# Side-chain changes in a nanobody designed against a cytoplasmic protein

Target, a cytoplasmic protein (possibly one domain of it): MQTFLPYADFEKTAKCLDWRRLGNQRVEAMLIIKNLEGERDSWYHHPAVQMWRGYIDALKLYFNVISKEWEHRGFEHNLGYYDVDSEQMEFPPWLGDELFHKSHKSNLLRKDPDFYSQYGWDVPADLDYVWPIEQNR

Starting nanobody, numbered sequentially along the chain: EVQLVESGGGLVQPGGSLRLSCAASGRTDDILFMGWFRQAPGQEREFVALIILDDGFTDYSDSAKGRFTISRDNAKNTVYLQMNSLKPEDTGVYFCAALEVIHSDKLYWGQGTQVTVSS

This is the structural model for those sequences.
Amino acid sequence: MQTFLPYADFEKTAKCLDWRRLGNQRVEAMLIIKNLEGERDSWYHHPAVQMWRGYIDALKLYFNVISKEWEHRGFEHNLGYYDVDSEQMEFPPWLGDELFHKSHKSNLLRKDPDFYSQYGWDVPADLDYVWPIEQNR
Amino acid sequence: EVQLVESGGGLVQPGGSLRLSCAASGRTDDILFMGWFRQAPGQEREFVALIILDDGFTDYSDSAKGRFTISRDNAKNTVYLQMNSLKPEDTGVYFCAALEVIHSDKLYWGQGTQVTVSS
């Protein structure tokens, strides 16, 4: 489970994802948003949920951007969109961290090496995810 | 579509153990998680355990933590629930569930397997 961010820029991220990752990210992002809003017992301890705590509006923007790219590619999107004020938005402090984004590129290369090799990312395909919440700050 | 087939339920004495299995077939490449829910008569279906298939992350209800273990096979098509130190309040129908996220956006359910903990 992950919100894939090979790039800090959400639109650049959405445009680079293969169709399967792009489709999954719509639903995964929505589930994380619902967990953060509901504070449920199930899987809210997952680092992918915890790293967005305090930044739910930025995650809603991520969902909207991913979902717009999904529809632009001709797929049906039935999950709606969030109303967010992107001009007043606070972004997570880990967004733009080179090691964080490199770990996401590494994972994408591992998932579909034929597709992601086109981007010329100079990263090994065996890096672990960097999870910012592991620092417990 | 995804099909789920459960097995391993039965009658057991308090303090005993059971191992439930759930085999997934069909469109399994896009399953985000698999998990177990249970339902006692007259009750709502309650969460027991889940596993995120791509990274192996597991989570449990408070009632299951420390007694139950969810795991998967090497091919990630079958999940298990090892239930130890069973109590009468664990009695119910145990349902396997899978969330497939691309083609249907829906939760798939197995048929359920009965677990009865009674002396």

All structures and binding outcomes described here were computed, and none was measured.

## 1. F57->H

The binder's CDR2 change F57->H was predicted to be harmful, so the starting design remained the reference. F57 had rested against target W43 and H46, whereas the variant could not be placed reliably. A more polar ring may have suited these aromatic neighbours less well.

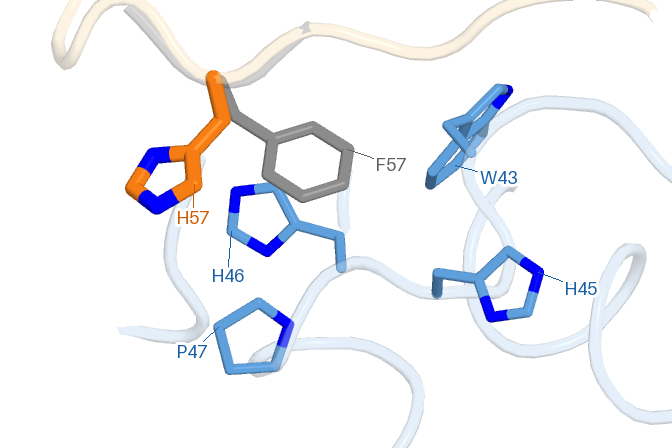
F57->H overlaid on the reference pose, with the old side chain gray, the new one orange and target W43, H45, H46 and P47 blue. These views use one predicted model apiece and draw its polar contacts as dashes; the text follows the consensus of the predictions, so the two can differ.

## 2. D30->E

D30->E in CDR1 left the ranking about the same and was not kept. The salt bridge from binder D30 to target R20 dwindled to a marginal contact. Binder D54 gained a backbone hydrogen bond to target K111 while binder D105 lost its salt bridge to target R26, so gains and losses may have cancelled.

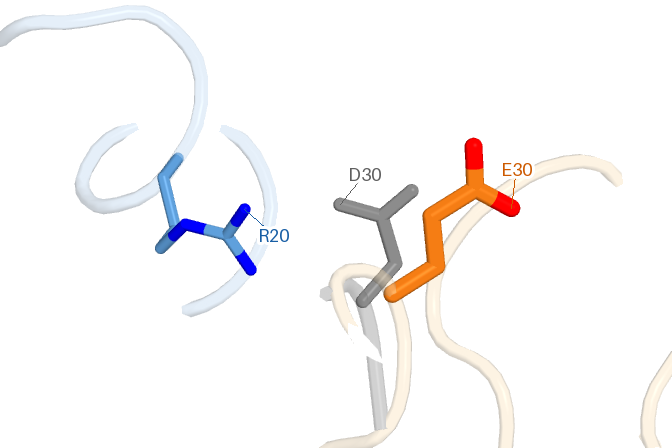
D30->E beside target R20, with the old binder overlaid on the new pose.

## 3. D29->T/F57->L/D105->S

With D29->T/F57->L/D105->S, spanning all three CDRs, the design ranked lower and was dropped. In the reference, D29 had grazed target R20, F57 had met target W43 and H46, and D105 had paired with target R26. Losing the ring or a charge may have mattered, but the new binding geometry was uncertain.

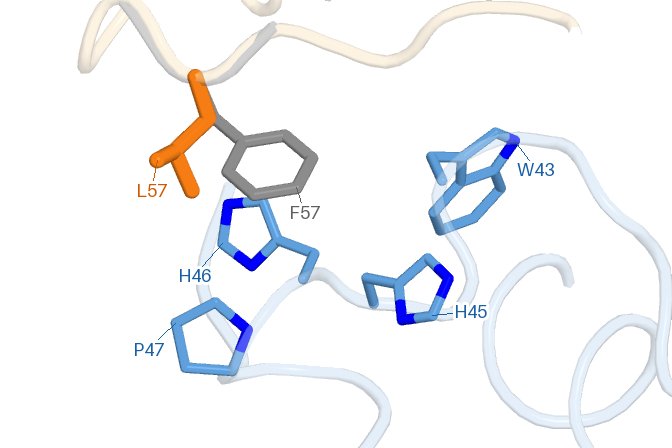
F57->L overlaid on the reference pose near target W43 and H46.

## 4. S104->G

The modelled interaction got stronger with S104->G in CDR3, and this design became the reference. Serine had made no lasting contact, whereas glycine formed a backbone hydrogen bond to target N78. Glycine permits unusual backbone angles, which probably let the loop reach this partner.

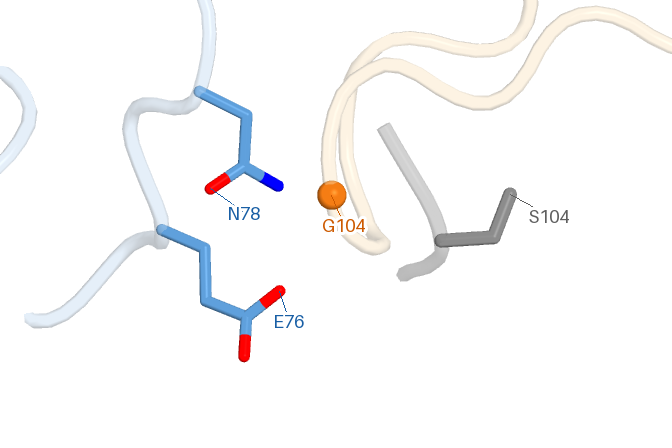
S104->G near target E76 and N78, with the old binder overlaid on the new pose.

## 5. D29->N/L32->W/D54->N

D29->N/L32->W/D54->N, in CDR1 and CDR2, made the design far less likely to bind, by the model, and was discarded. The backbone of binder D29 had bonded to target R20, L32 had lain against target N24 and V27, and D54 had formed salt bridges with target R21 and K111. No dependable pose emerged. Neutralizing D54 or crowding position 32 were plausible causes, though neither was isolated.

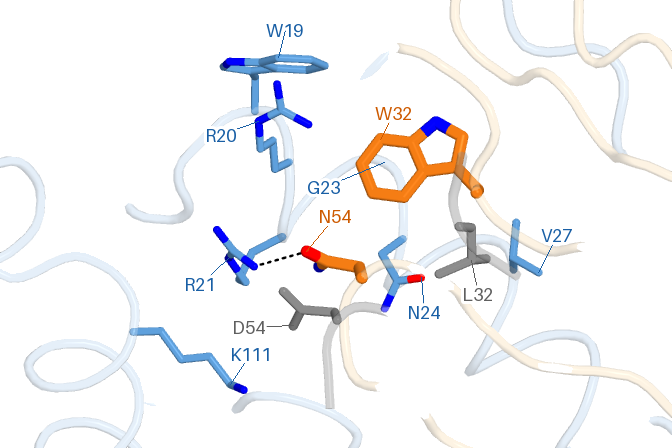
L32->W/D54->N with target residues including R21, N24, V27 and K111.

## 6. I52->N/F57->I/V101->W/I102->F

A much weaker binder was expected from I52->N/F57->I/V101->W/I102->F, and the reference stood. In CDR2, I52 had contacted target E28, and F57 target M1, W43 and H46. In CDR3, V101 had skimmed the surface around target G23, while I102 had nestled against target W19, W70 and F75. The model could not settle on a new arrangement. Adjacent large rings may have overfilled the site, but the CDR2 changes could equally have contributed.

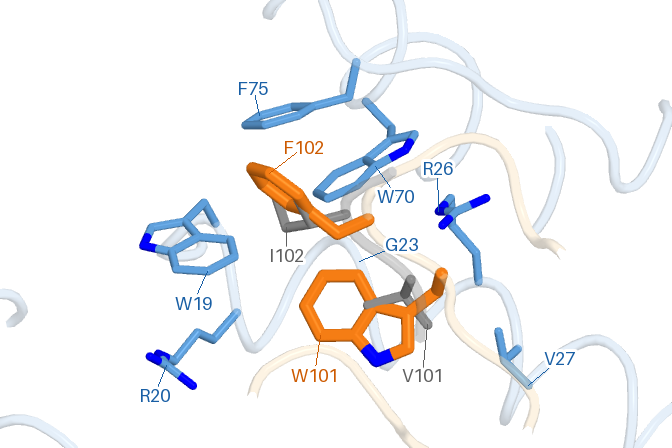
V101->W/I102->F with target residues including W19, G23, W70 and F75.

## 7. D59->R

The CDR2 charge reversal D59->R ranked lower and was not retained. Aspartate had touched target S42 and hydrogen-bonded to target W43. Arginine reached target M1, L31 and W43 and formed a salt bridge with target D41, while binder T58 gained a backbone hydrogen bond to W43. However, binder L50 and F57 lost contact with target W43 and H46, respectively, suggesting that the disturbed packing outweighed the new bonds.

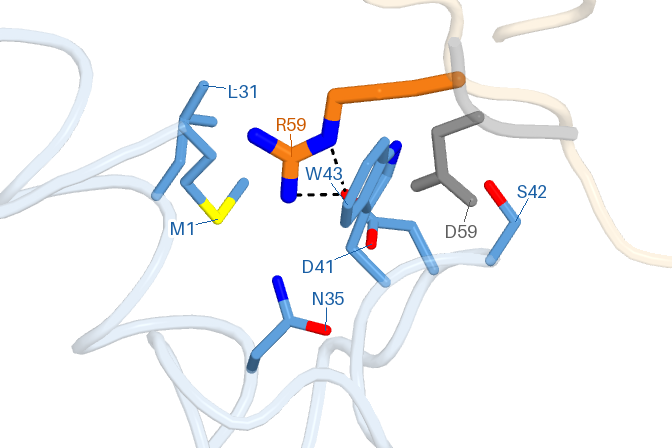
D59->R with target residues including M1, L31, D41, S42 and W43.

## 8. G104->P

G104->P in CDR3 was predicted to be very harmful, so glycine stayed. Its backbone had bonded to target N78, whereas the proline variant had no reliable placement. Proline restricts the backbone and lacks an amide hydrogen, either of which could have prevented that bond.

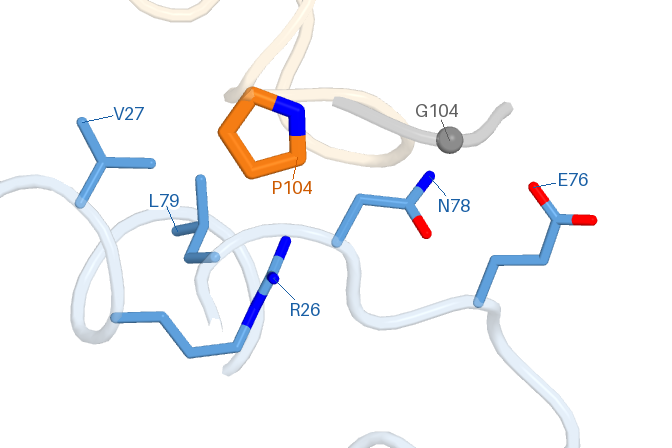
G104->P overlaid on the reference pose near target R26, E76, N78 and L79.

## 9. F57->S

F57->S in CDR2 made the design more likely to bind, by the model, and was carried forward. Ring contacts with target M1, W43 and H46 gave way to a hydrogen bond to the M1 backbone, although binder D59 lost its hydrogen bond to W43. Given the result with histidine, small size and hydrogen-bond geometry seemed to matter more than polarity alone.

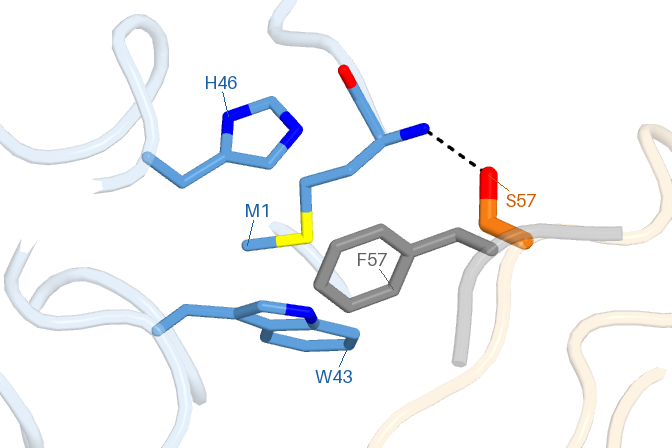
F57->S beside target M1, W43 and H46.

## 10. D29->E

D29->E in CDR1 was predicted to be harmless but no better, and the reference was unchanged. The backbone hydrogen bond to target R20 became a glancing contact, suggesting that this bond contributed little.

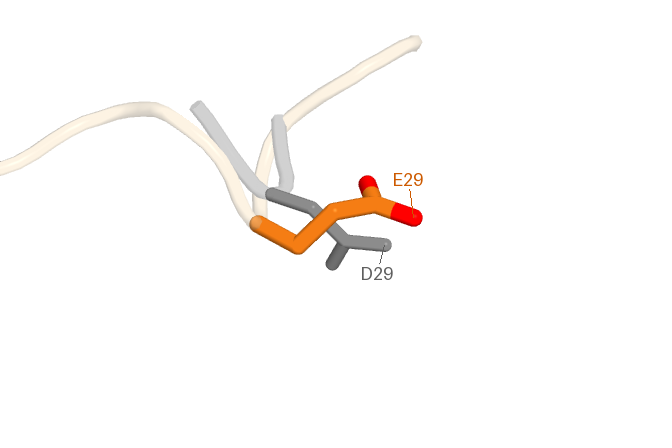
D29->E, with no target residue near enough to be drawn.

## 11. I102->W

With I102->W in CDR3, the modelled interaction got weaker, and the change was dropped. Tryptophan preserved contact with target W19 and W70 but traded target F75 for R20. Binder V101 gained a backbone hydrogen bond to target R26, while binder I52 left target E28 and binder D54 lost its salt bridge to target R21. The bulky ring may have shifted the binder at the expense of CDR2.

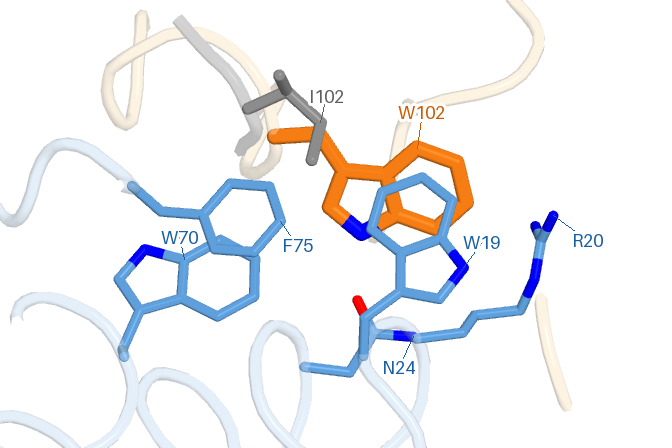
I102->W among target W19, R20, N24, W70 and F75.

## 12. I102->R

I102->R, at the same CDR3 position, ranked higher and gave the new reference. Arginine lay against target W19 and F75 but lacked isoleucine's contact with target W70. A flexible, positively charged side chain can interact favorably with aromatic rings, although the contacts alone did not explain the gain.

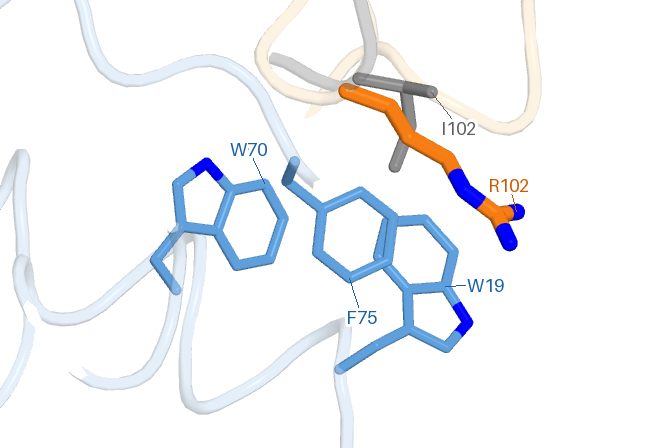
I102->R beside target W19, W70 and F75.

## 13. F33->T

The CDR1 change F33->T was expected to give a weaker binder and was set aside. Phenylalanine had leaned on target V27, whereas threonine only brushed target N24 and V27. Binder F47 and D59 gained contact with target R40, and binder L50 with target L31. These shifts hinted that threonine had reseated the binder less favorably.

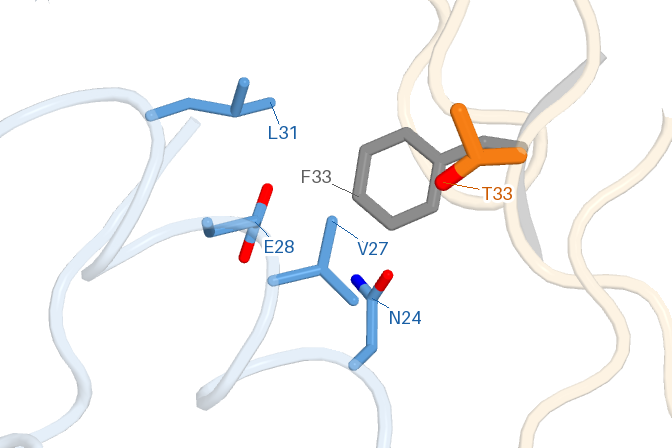
F33->T near target N24, V27, E28 and L31.

## 14. L32->F/M34->T/S57->D/V101->I

Together, L32->F/M34->T/S57->D/V101->I were predicted to be helpful, and all entered the reference. In CDR1, F32 extended leucine's contact with target N24 to V27 and E28, while binder F33 lost V27 and position 34 stayed out of steady contact. In CDR2, D57 kept the bond to the target M1 backbone, settled against that residue and added a hydrogen bond to target H46. In CDR3, I101 exchanged valine's contact with target W70 for G23 and made a backbone hydrogen bond to target R26. Fuller coverage of the target helix may have helped, but no change could be credited individually.

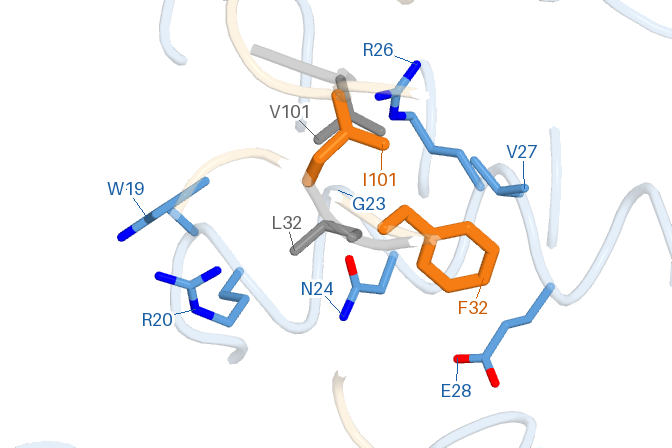
L32->F/V101->I with target residues including G23, N24, R26, V27 and E28.

## 15. L53->W

After L53->W in CDR2, the modelled interaction was about as strong as before, and the reference stood. Neither side chain engaged the target consistently, which probably explained the lack of effect.

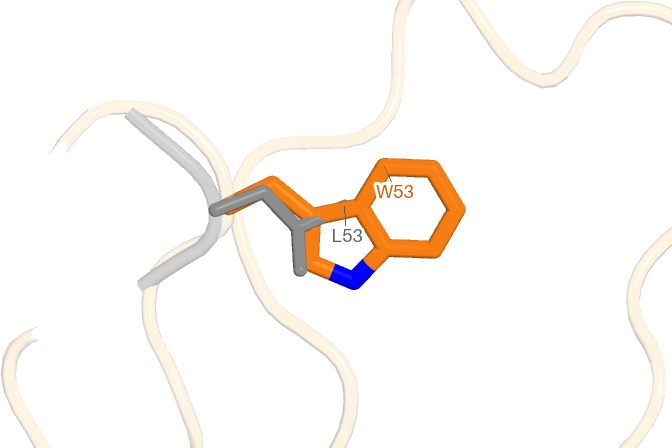
L53->W, with no target residue close enough to appear.

## 16. F33->G/L53->W/D57->S

F33->G/L53->W/D57->S, in CDR1 and CDR2, was expected to give a stronger binder and was adopted. Positions 33 and 53 had no persistent target contact before or after. S57 retained both interactions with target M1 but lacked the bond to target H46. Binder F32 additionally reached target L31, and binder I101 target N24. Removing the ring at 33, by then disengaged, may have let F32 fit more closely, although that change was not tested alone.

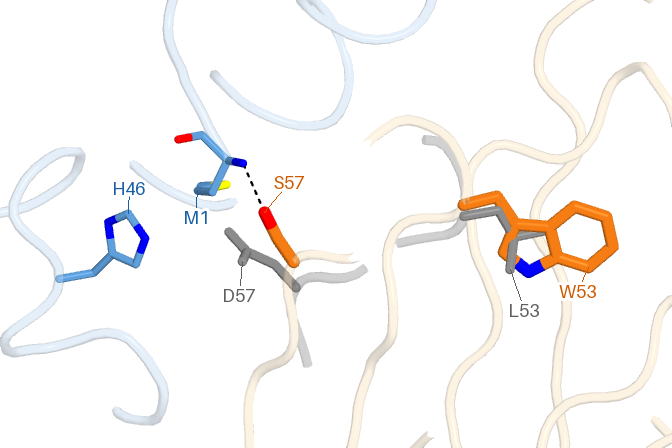
L53->W/D57->S with target M1 and H46.

## What the predictions favor

Design 16 was the best overall, ranking far higher than the start with a confidently predicted interface. It carried L32->F/F33->G/M34->T/L53->W/F57->S/V101->I/I102->R/S104->G.

Final sequence: EVQLVESGGGLVQPGGSLRLSCAASGRTDDIFGTGWFRQAPGQEREFVALIIWDDGSTDYSDSAKGRFTISRDNAKNTVYLQMNSLKPEDTGVYFCAALEIRHGDKLYWGQGTQVTVSS

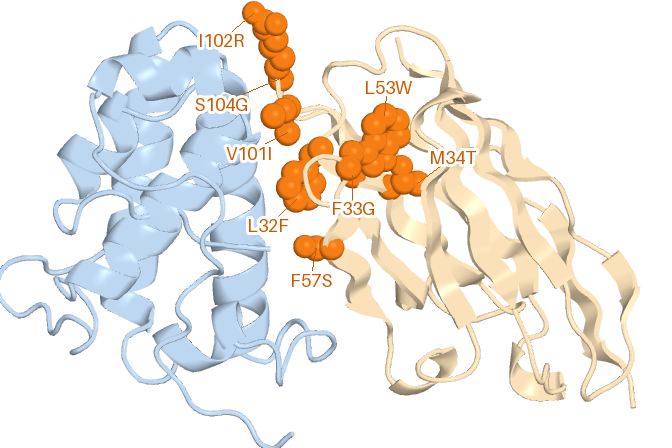
The final complex, with the target pale blue, the binder pale orange and side chains that differ from the start as orange spheres.

The clearest predicted preferences came from single changes in the binder: serine at 57 to bond with the target M1 backbone, arginine at 102 against target W19 and F75, and glycine at 104 for a backbone bond to target N78. Combined changes also supported hydrophobic F32 and I101 along the target helix from G23 to L31.

The best model retained acidic binder residues opposite basic target residues, pairing D54 with R21 and K111, D59 with R40, and D105 with R26. Binder L50 and I52 supplied hydrophobic contact with target W43.

The predictions disfavored histidine at binder position 57, arginine at 59, tryptophan at 102, threonine at 33 and especially proline at 104. They also went strongly against the combinations that placed tryptophan at 32 or 101, although the individual causes remained unresolved.